Student: The target is a pentapeptide repeat-containing protein from an unclassified Okeania. Its site is mostly loops, with acidic, aromatic and proline residues.

Target: MSSTNVSHADLSEVTFDDCNLNNANLSHTTFYDVYIQGSNLSNADFSNAQIKAMSGWSEANYTNVNFQNAWYLDPQDIPSEIDPDEAGLMFIGYGSDLSGKDLSNVDLSEQEINYANFSNANLSGANLSDTDLSDTDFTNANLENANLNGADLTNANLTNANLENADLDGVIFDNTIMPDSSIRSDEEE

Starting minibinder, 66 residues: DEDDEEDDAREREAFLEYGAVMNEYVSARGRLKREGSPDTKAEVEELEEEIEELKEEIDEYKERRR

Backbone model:
Amino acid sequence: MSSTNVSHADLSEVTFDDCNLNNANLSHTTFYDVYIQGSNLSNADFSNAQIKAMSGWSEANYTNVNFQNAWYLDPQDIPSEIDPDEAGLMFIGYGSDLSGKDLSNVDLSEQEINYANFSNANLSGANLSDTDLSDTDFTNANLENANLNGADLTNANLTNANLENADLDGVIFDNTIMPDSSIRSDEEE
Amino acid sequence: DEDDEEDDAREREAFLEYGAVMNEYVSARGRLKREGSPDTKAEVEELEEEIEELKEEIDEYKERRR
Repeated sequence: MSSTNVSHADLSEVTFDDCNLNNANLSHTTFYDVYIQGSNLSNADFSNAQIKAMSGWSEANYTNVNFQNAWYLDPQDIPSEIDPDEAGLMFIGYGSDLSGKDLSNVDLSEQEINYANFSNANLSGANLSDTDLSDTDFTNANLENANLNGADLTNANLTNANLENADLDGVIFDNTIMPDSSIRSDEEE
Repeated sequence: DEDDEEDDAREREAFLEYGAVMNEYVSARGRLKREGSPDTKAEVEELEEEIEELKEEIDEYKERRR
């Protein structure tokens, strides 16, 4: 497993018990219900990782892991002694400041991220389906090819956002500022 | 109108504070694990309480939207 390339993977319900993942490339990988206790992750590349649920850090070796531009939803899913700002880890949730960040191709589907600041962020190709994005700031954001199916954009600001090829089916538009700065409020069916 | 604007301002503040306090909490938690001082322990406990209070307030705002 050392020097293993598992980048851009979707790891769900996986156990790495006592595994050697030294120098592994885990960049751009999504972790959901992943257990790593006993594993050696020293020098692994977690850049741009999507840490949705992970445990076992206290019993793992994560010396020199690169967390740059990785993100997490819950503090319990990241090493407890790490300083996220120094490591480049991003919290995504209510009121989080993600302005200017590269979040291309992230999977934030079914999350609640009300009042988040995505101004000037790159969300191209992101999966934002069924996400509560009410009161978010998307000014100047790149949402090209994003999946917004079923998302709640109530009170969201999309001024100057790029929505080319975005999937807008089922989006809730209520008091939503559109890319041209017009306000859109759809009737409920 | 004026009451709705005040409620909206309070709501926005609660959500934005939640994001900011979460960042402070995670940083303080890390310092507590590395240093273990009584002052850092008190800081973490205060931030945990603030997060819980904000979460309750946010839950109330989300219930109002039903």

Tutor: All structures and outcomes here are computed, so experiments might show something different.

Student: Which direction does binding move with the binder mutations M22H+R29I?

Tutor: Sharply downward, by prediction. M22 rests against target P75 and F91, while R29 hydrogen-bonds to that proline's backbone. Isoleucine's side chain cannot make that bond, but the variant has no reliable placement to inspect.

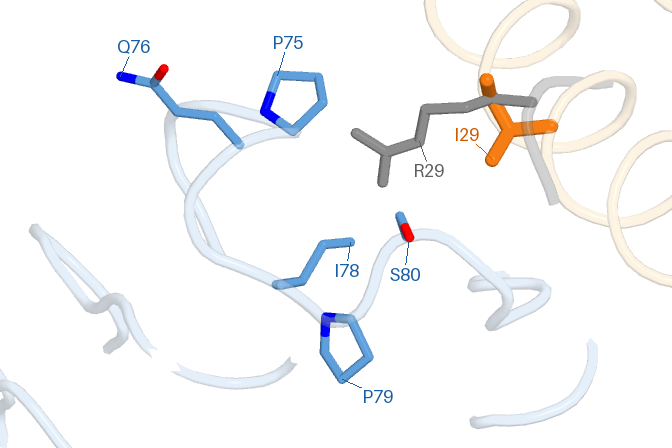
R29I overlaid on the earlier pose near target P75 and S80, with the old side chain gray, the new orange and target residues blue. The close-ups each come from a single predicted structure, whose polar contacts are dashed; the text counts only contacts that most of the models share.

Student: What's the verdict on R12L+Y18H+V26L+G30K?

Tutor: Unfavorable: much weaker predicted binding. Originally R12 meets target Y115, Y18 meets target F91 and Y94, and V26 meets target P75 and P84. Larger residues at binder positions 26 and 30 might disturb the fit, though the new arrangement is uncertain.

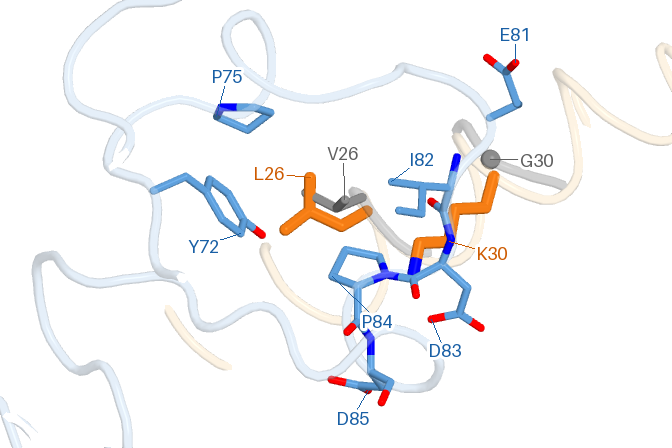
V26L+G30K overlaid on the earlier pose near target P75, E81 and P84.

Student: Does E11G+R12Y+S27V+K55E push affinity up or down?

Tutor: Far down, in the model. Y12 keeps contact with target Y115, but E11's hydrogen bond to it disappears, as do K55's contact with target Y94 and R65's hydrogen bond to target S134. V27 only grazes the target, and a new salt bridge from R34 to target D83 apparently cannot compensate.

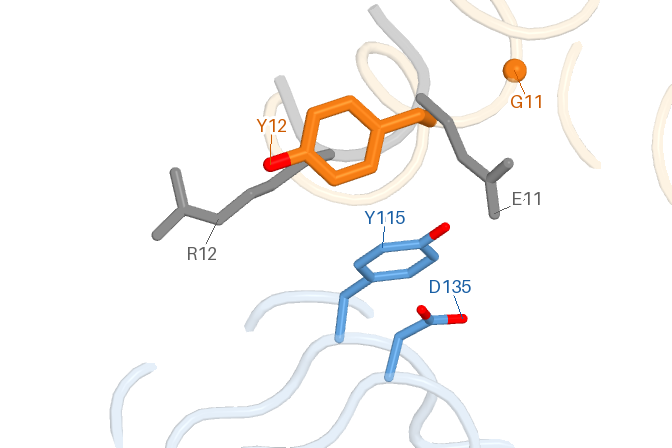
R12Y+E11G beside target Y115 and D135.

Student: R29N+I58M would impair recognition. True?

Tutor: True, severe impairment is predicted, with no dependable docking. Asparagine may be too short to reach the target P75 backbone as R29 does, and methionine may fit target Y94 differently from I58.

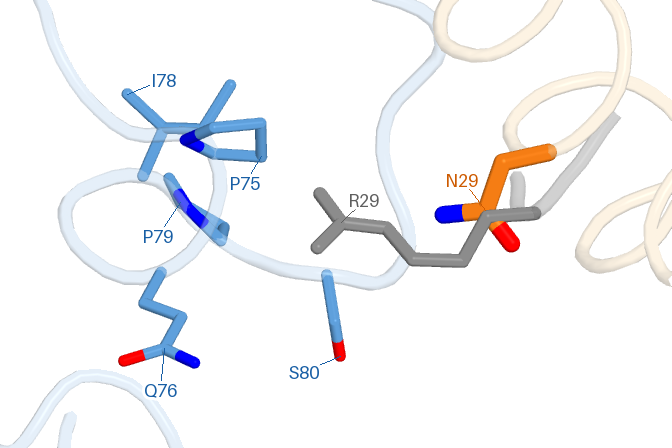
R29N near target P75, Q76 and S80.

Student: Can E11G+Y18F+R34N+R65I be regarded as beneficial?

Tutor: No, it is predicted to be detrimental. F18 still lies against target F91 and Y94. The other mutations remove hydrogen bonds to target Y115, E81 and S134 and a salt bridge to target D135, which probably explains the decline.

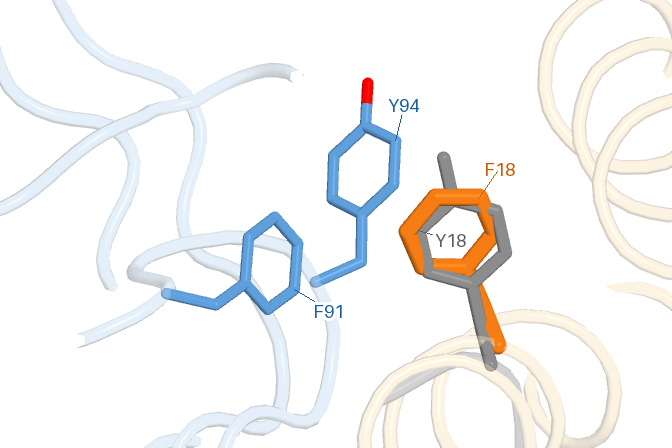
Y18F beside target F91 and Y94.

Student: Which way does binding go with D8W+F15I+G19Y+R29I?

Tutor: Steeply downward, the model says, leaving no trustworthy pose. D8 has no lasting contact, but F15 nestles against target Y94, N114 and Y115, and G19 shares a backbone hydrogen bond with target Y94. Tyrosine could obstruct that close approach, and R29 is lost too.

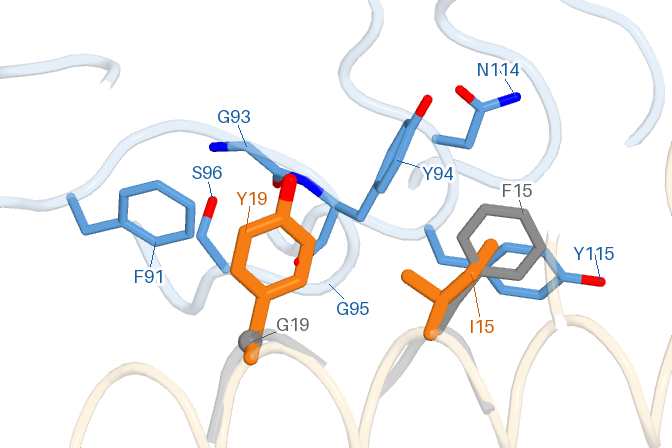
G19Y+F15I overlaid on the earlier pose near target Y94, N114 and Y115.

Student: What's the verdict on R29A+R34N?

Tutor: Unfavorable: far weaker computed binding. The arginines hydrogen-bond to the target backbone at P75 and E81, and neither replacement holds a contact. Reaching those backbone oxygens probably takes a long donor side chain.

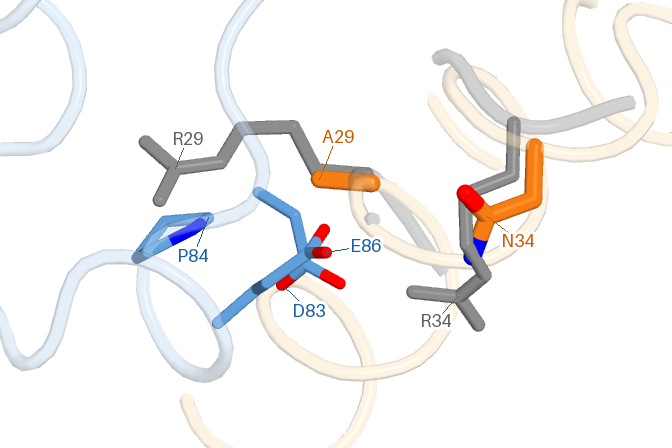
R29A+R34N near target D83, P84 and E86, with the old binder overlaid on the new pose.

Student: Would you expect K33E+R34L to raise or lower affinity?

Tutor: Lower it, by prediction. E33 touches target S80 and E81 as K33 does, but brings negative charge beside that glutamate. L34 also gives up the bond to target E81's backbone.

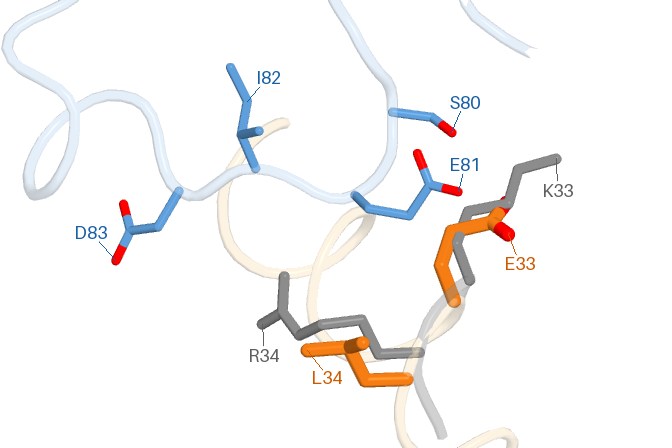
K33E+R34L beside target S80, E81 and D83.

Student: F15M+N23Y+R29Y+I58N would impair recognition. True?

Tutor: True, and greatly, in the model. N23 only skims target F91, whereas F15 and I58 both contact target Y94 and R29 bonds to target P75. Replacing those supports together may be too much, though no convincing complex emerges to show it.

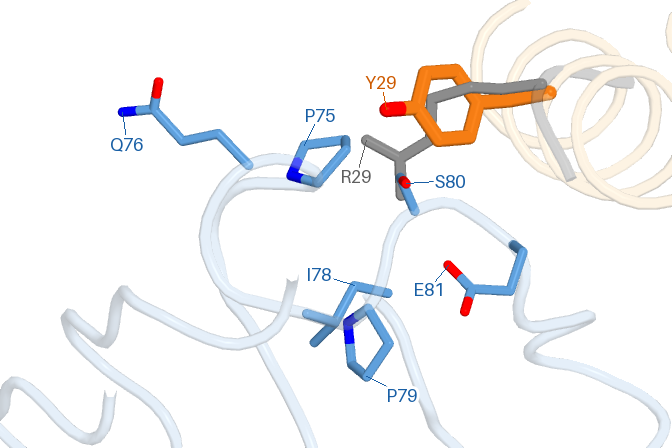
R29Y overlaid on the earlier pose near target P75, Q76 and S80.

Student: Is E17R+G30A beneficial for engaging the target?

Tutor: Yes, it is predicted to be, and it replaces the start as the working design. Where G30 hardly reaches the target, A30 sits against target E81 and D83, and S27 gains a hydrogen bond to that aspartate. The methyl plausibly fills a gap. Binder position 17 has no stable contact either way, but its new positive charge could suit this acidic target.

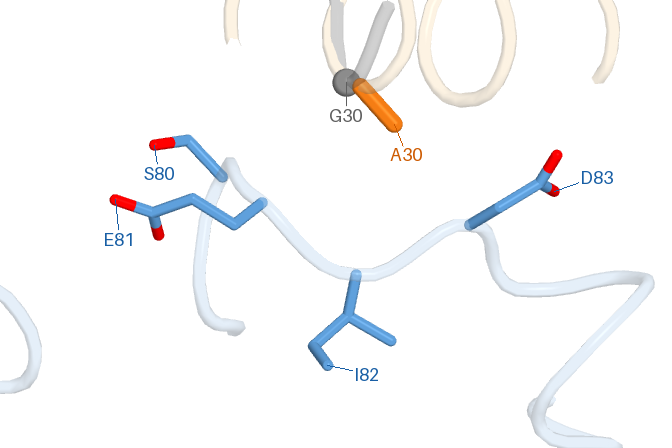
G30A beside target E81, I82 and D83.

Student: Which direction does binding move on adding R12K+N23I+V26G+K33A?

Tutor: Upward, by prediction, so this becomes the working design. K12 retains target Y115, and A33 touches target S80 and E81. I23 trades asparagine's glancing contact with target F91 for packing against target D85. G26 gives up most of valine's contact with target P75 and P84, while R29 gains target Q76. Smaller residues may let the helix settle, but no mutation is tested alone.

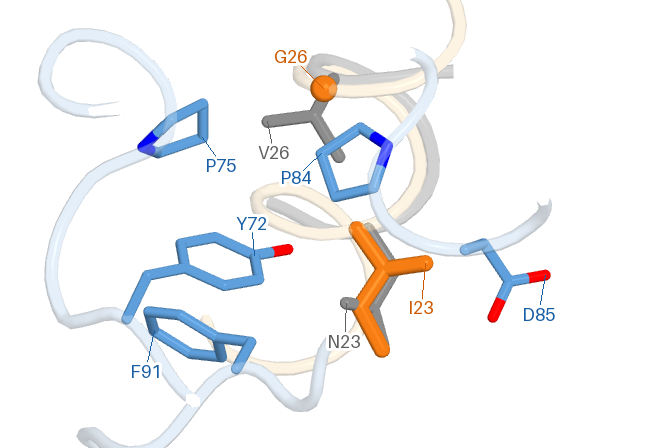
V26G+N23I near target P75, P84, D85 and F91.

Student: Against that design, what's the verdict on K12I+F15R+G26V+K62R?

Tutor: Unfavorable: much weaker modelled binding, with no settled pose. F15R puts a charge where a ring meets target Y94 and Y115, and K62R may disturb salt bridges to target E112 and D132. The other mutations could also contribute.

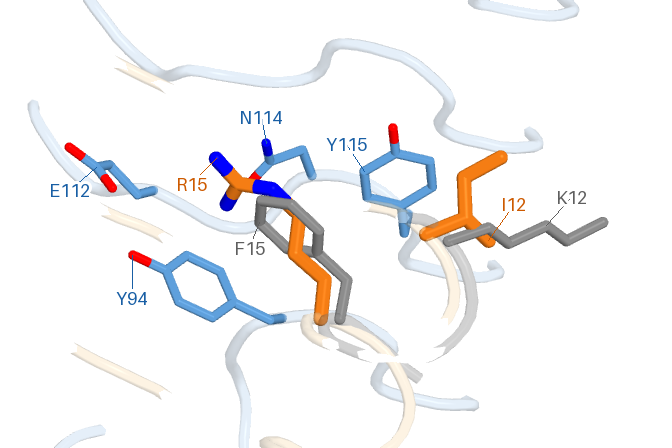
F15R+K12I near target Y94, N114 and Y115.

Student: Does F15E+A30R+I58F+R66K push affinity up or down?

Tutor: Far down, by prediction. R66 only brushes the target, so likelier causes are losing F15's ring and adding bulk where A30 meets target D83 and I58 meets target Y94. The variant's placement is too uncertain to tell.

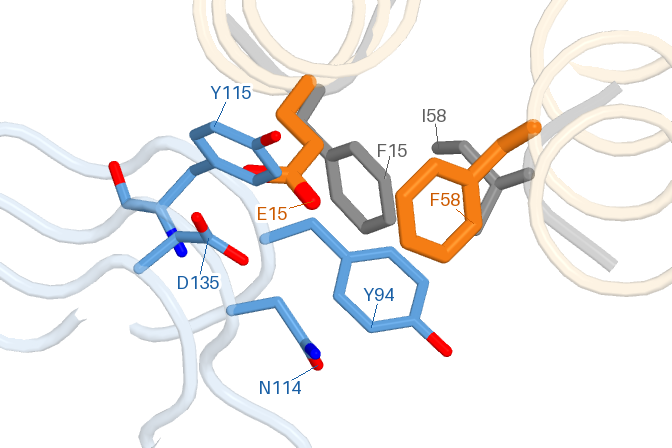
F15E+I58F overlaid on the earlier pose near target Y94, N114 and Y115.

Student: Y18F+A30F+R34Y+R65F would impair recognition. True?

Tutor: True, it is expected to suffer. F18 keeps its aromatic partners, and F30 spreads across target E81, I82 and D83. However, the arginines' salt bridges to target E86 and D135 vanish, along with hydrogen bonds to target E81 and D83. Extra packing seems a poor substitute.

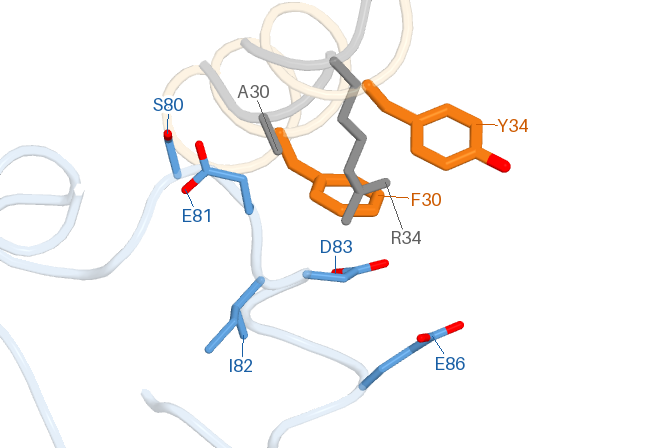
A30F+R34Y near target E81, D83 and E86.

Student: Can R29F+K62H be considered beneficial?

Tutor: No, the model finds it detrimental. F29 still touches target Q76 and S80 but loses the bond to target P75. H62 leans on target Y94, abandoning lysine's links to target E112, D132 and N114.

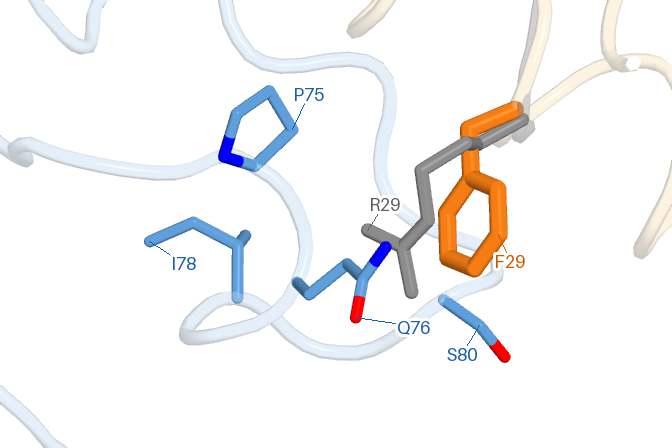
R29F beside target P75, Q76 and S80.

Student: Where does binding move with E11M+A33V+I58V+K62M?

Tutor: Downward, by prediction. Both valines keep their predecessors' partners. M11 loses the hydrogen bond to target Y115, and neutral M62 touches target N114 without bridging to target E112 and D132. Those polar losses are the likely cost.

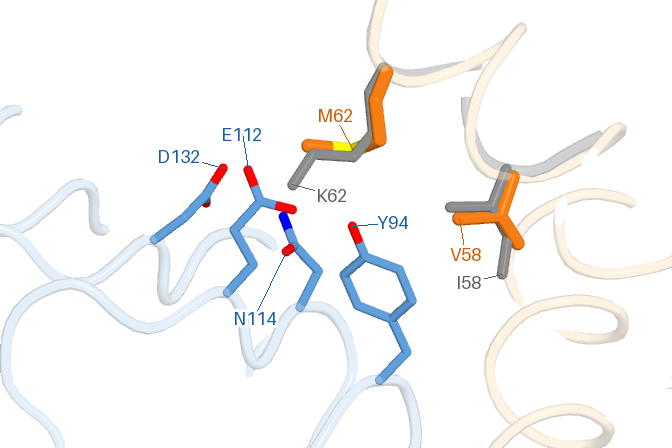
K62M+I58V near target Y94, E112, N114 and D132.

Student: Which design is best overall?

Tutor: The one carrying E17R+G30A and R12K+N23I+V26G+K33A, predicted to bind far better than the start.

Its sequence: DEDDEEDDAREKEAFLRYGAVMIEYGSARARLAREGSPDTKAEVEELEEEIEELKEEIDEYKERRR

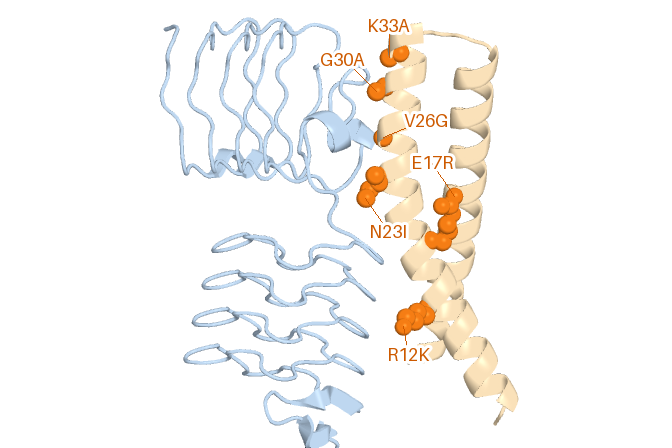
The final complex, with the target pale blue, the binder pale orange and side chains differing from the start as orange spheres.

Student: What does this target want from a binder?

Tutor: The predictions favor hydrophobic packing flanked by long, positive side chains. Binder F15, Y18, M22 and I58 cover target P75, F91, Y94 and Y115, with tiny G19 against the target backbone and E11 bonding to target Y115. Binder R29 and R34 donate hydrogen bonds to the target backbone, while R34, K62 and R65 pair with target E86, E112, D132 and D135.

They also favor small residues at binder positions 26, 30 and 33, alongside I23, although grouped mutations leave individual credit uncertain. They argue against replacing F15, crowding G19, placing an acid beside target E81, or exchanging the bonding arginines and K62 for short or nonpolar side chains.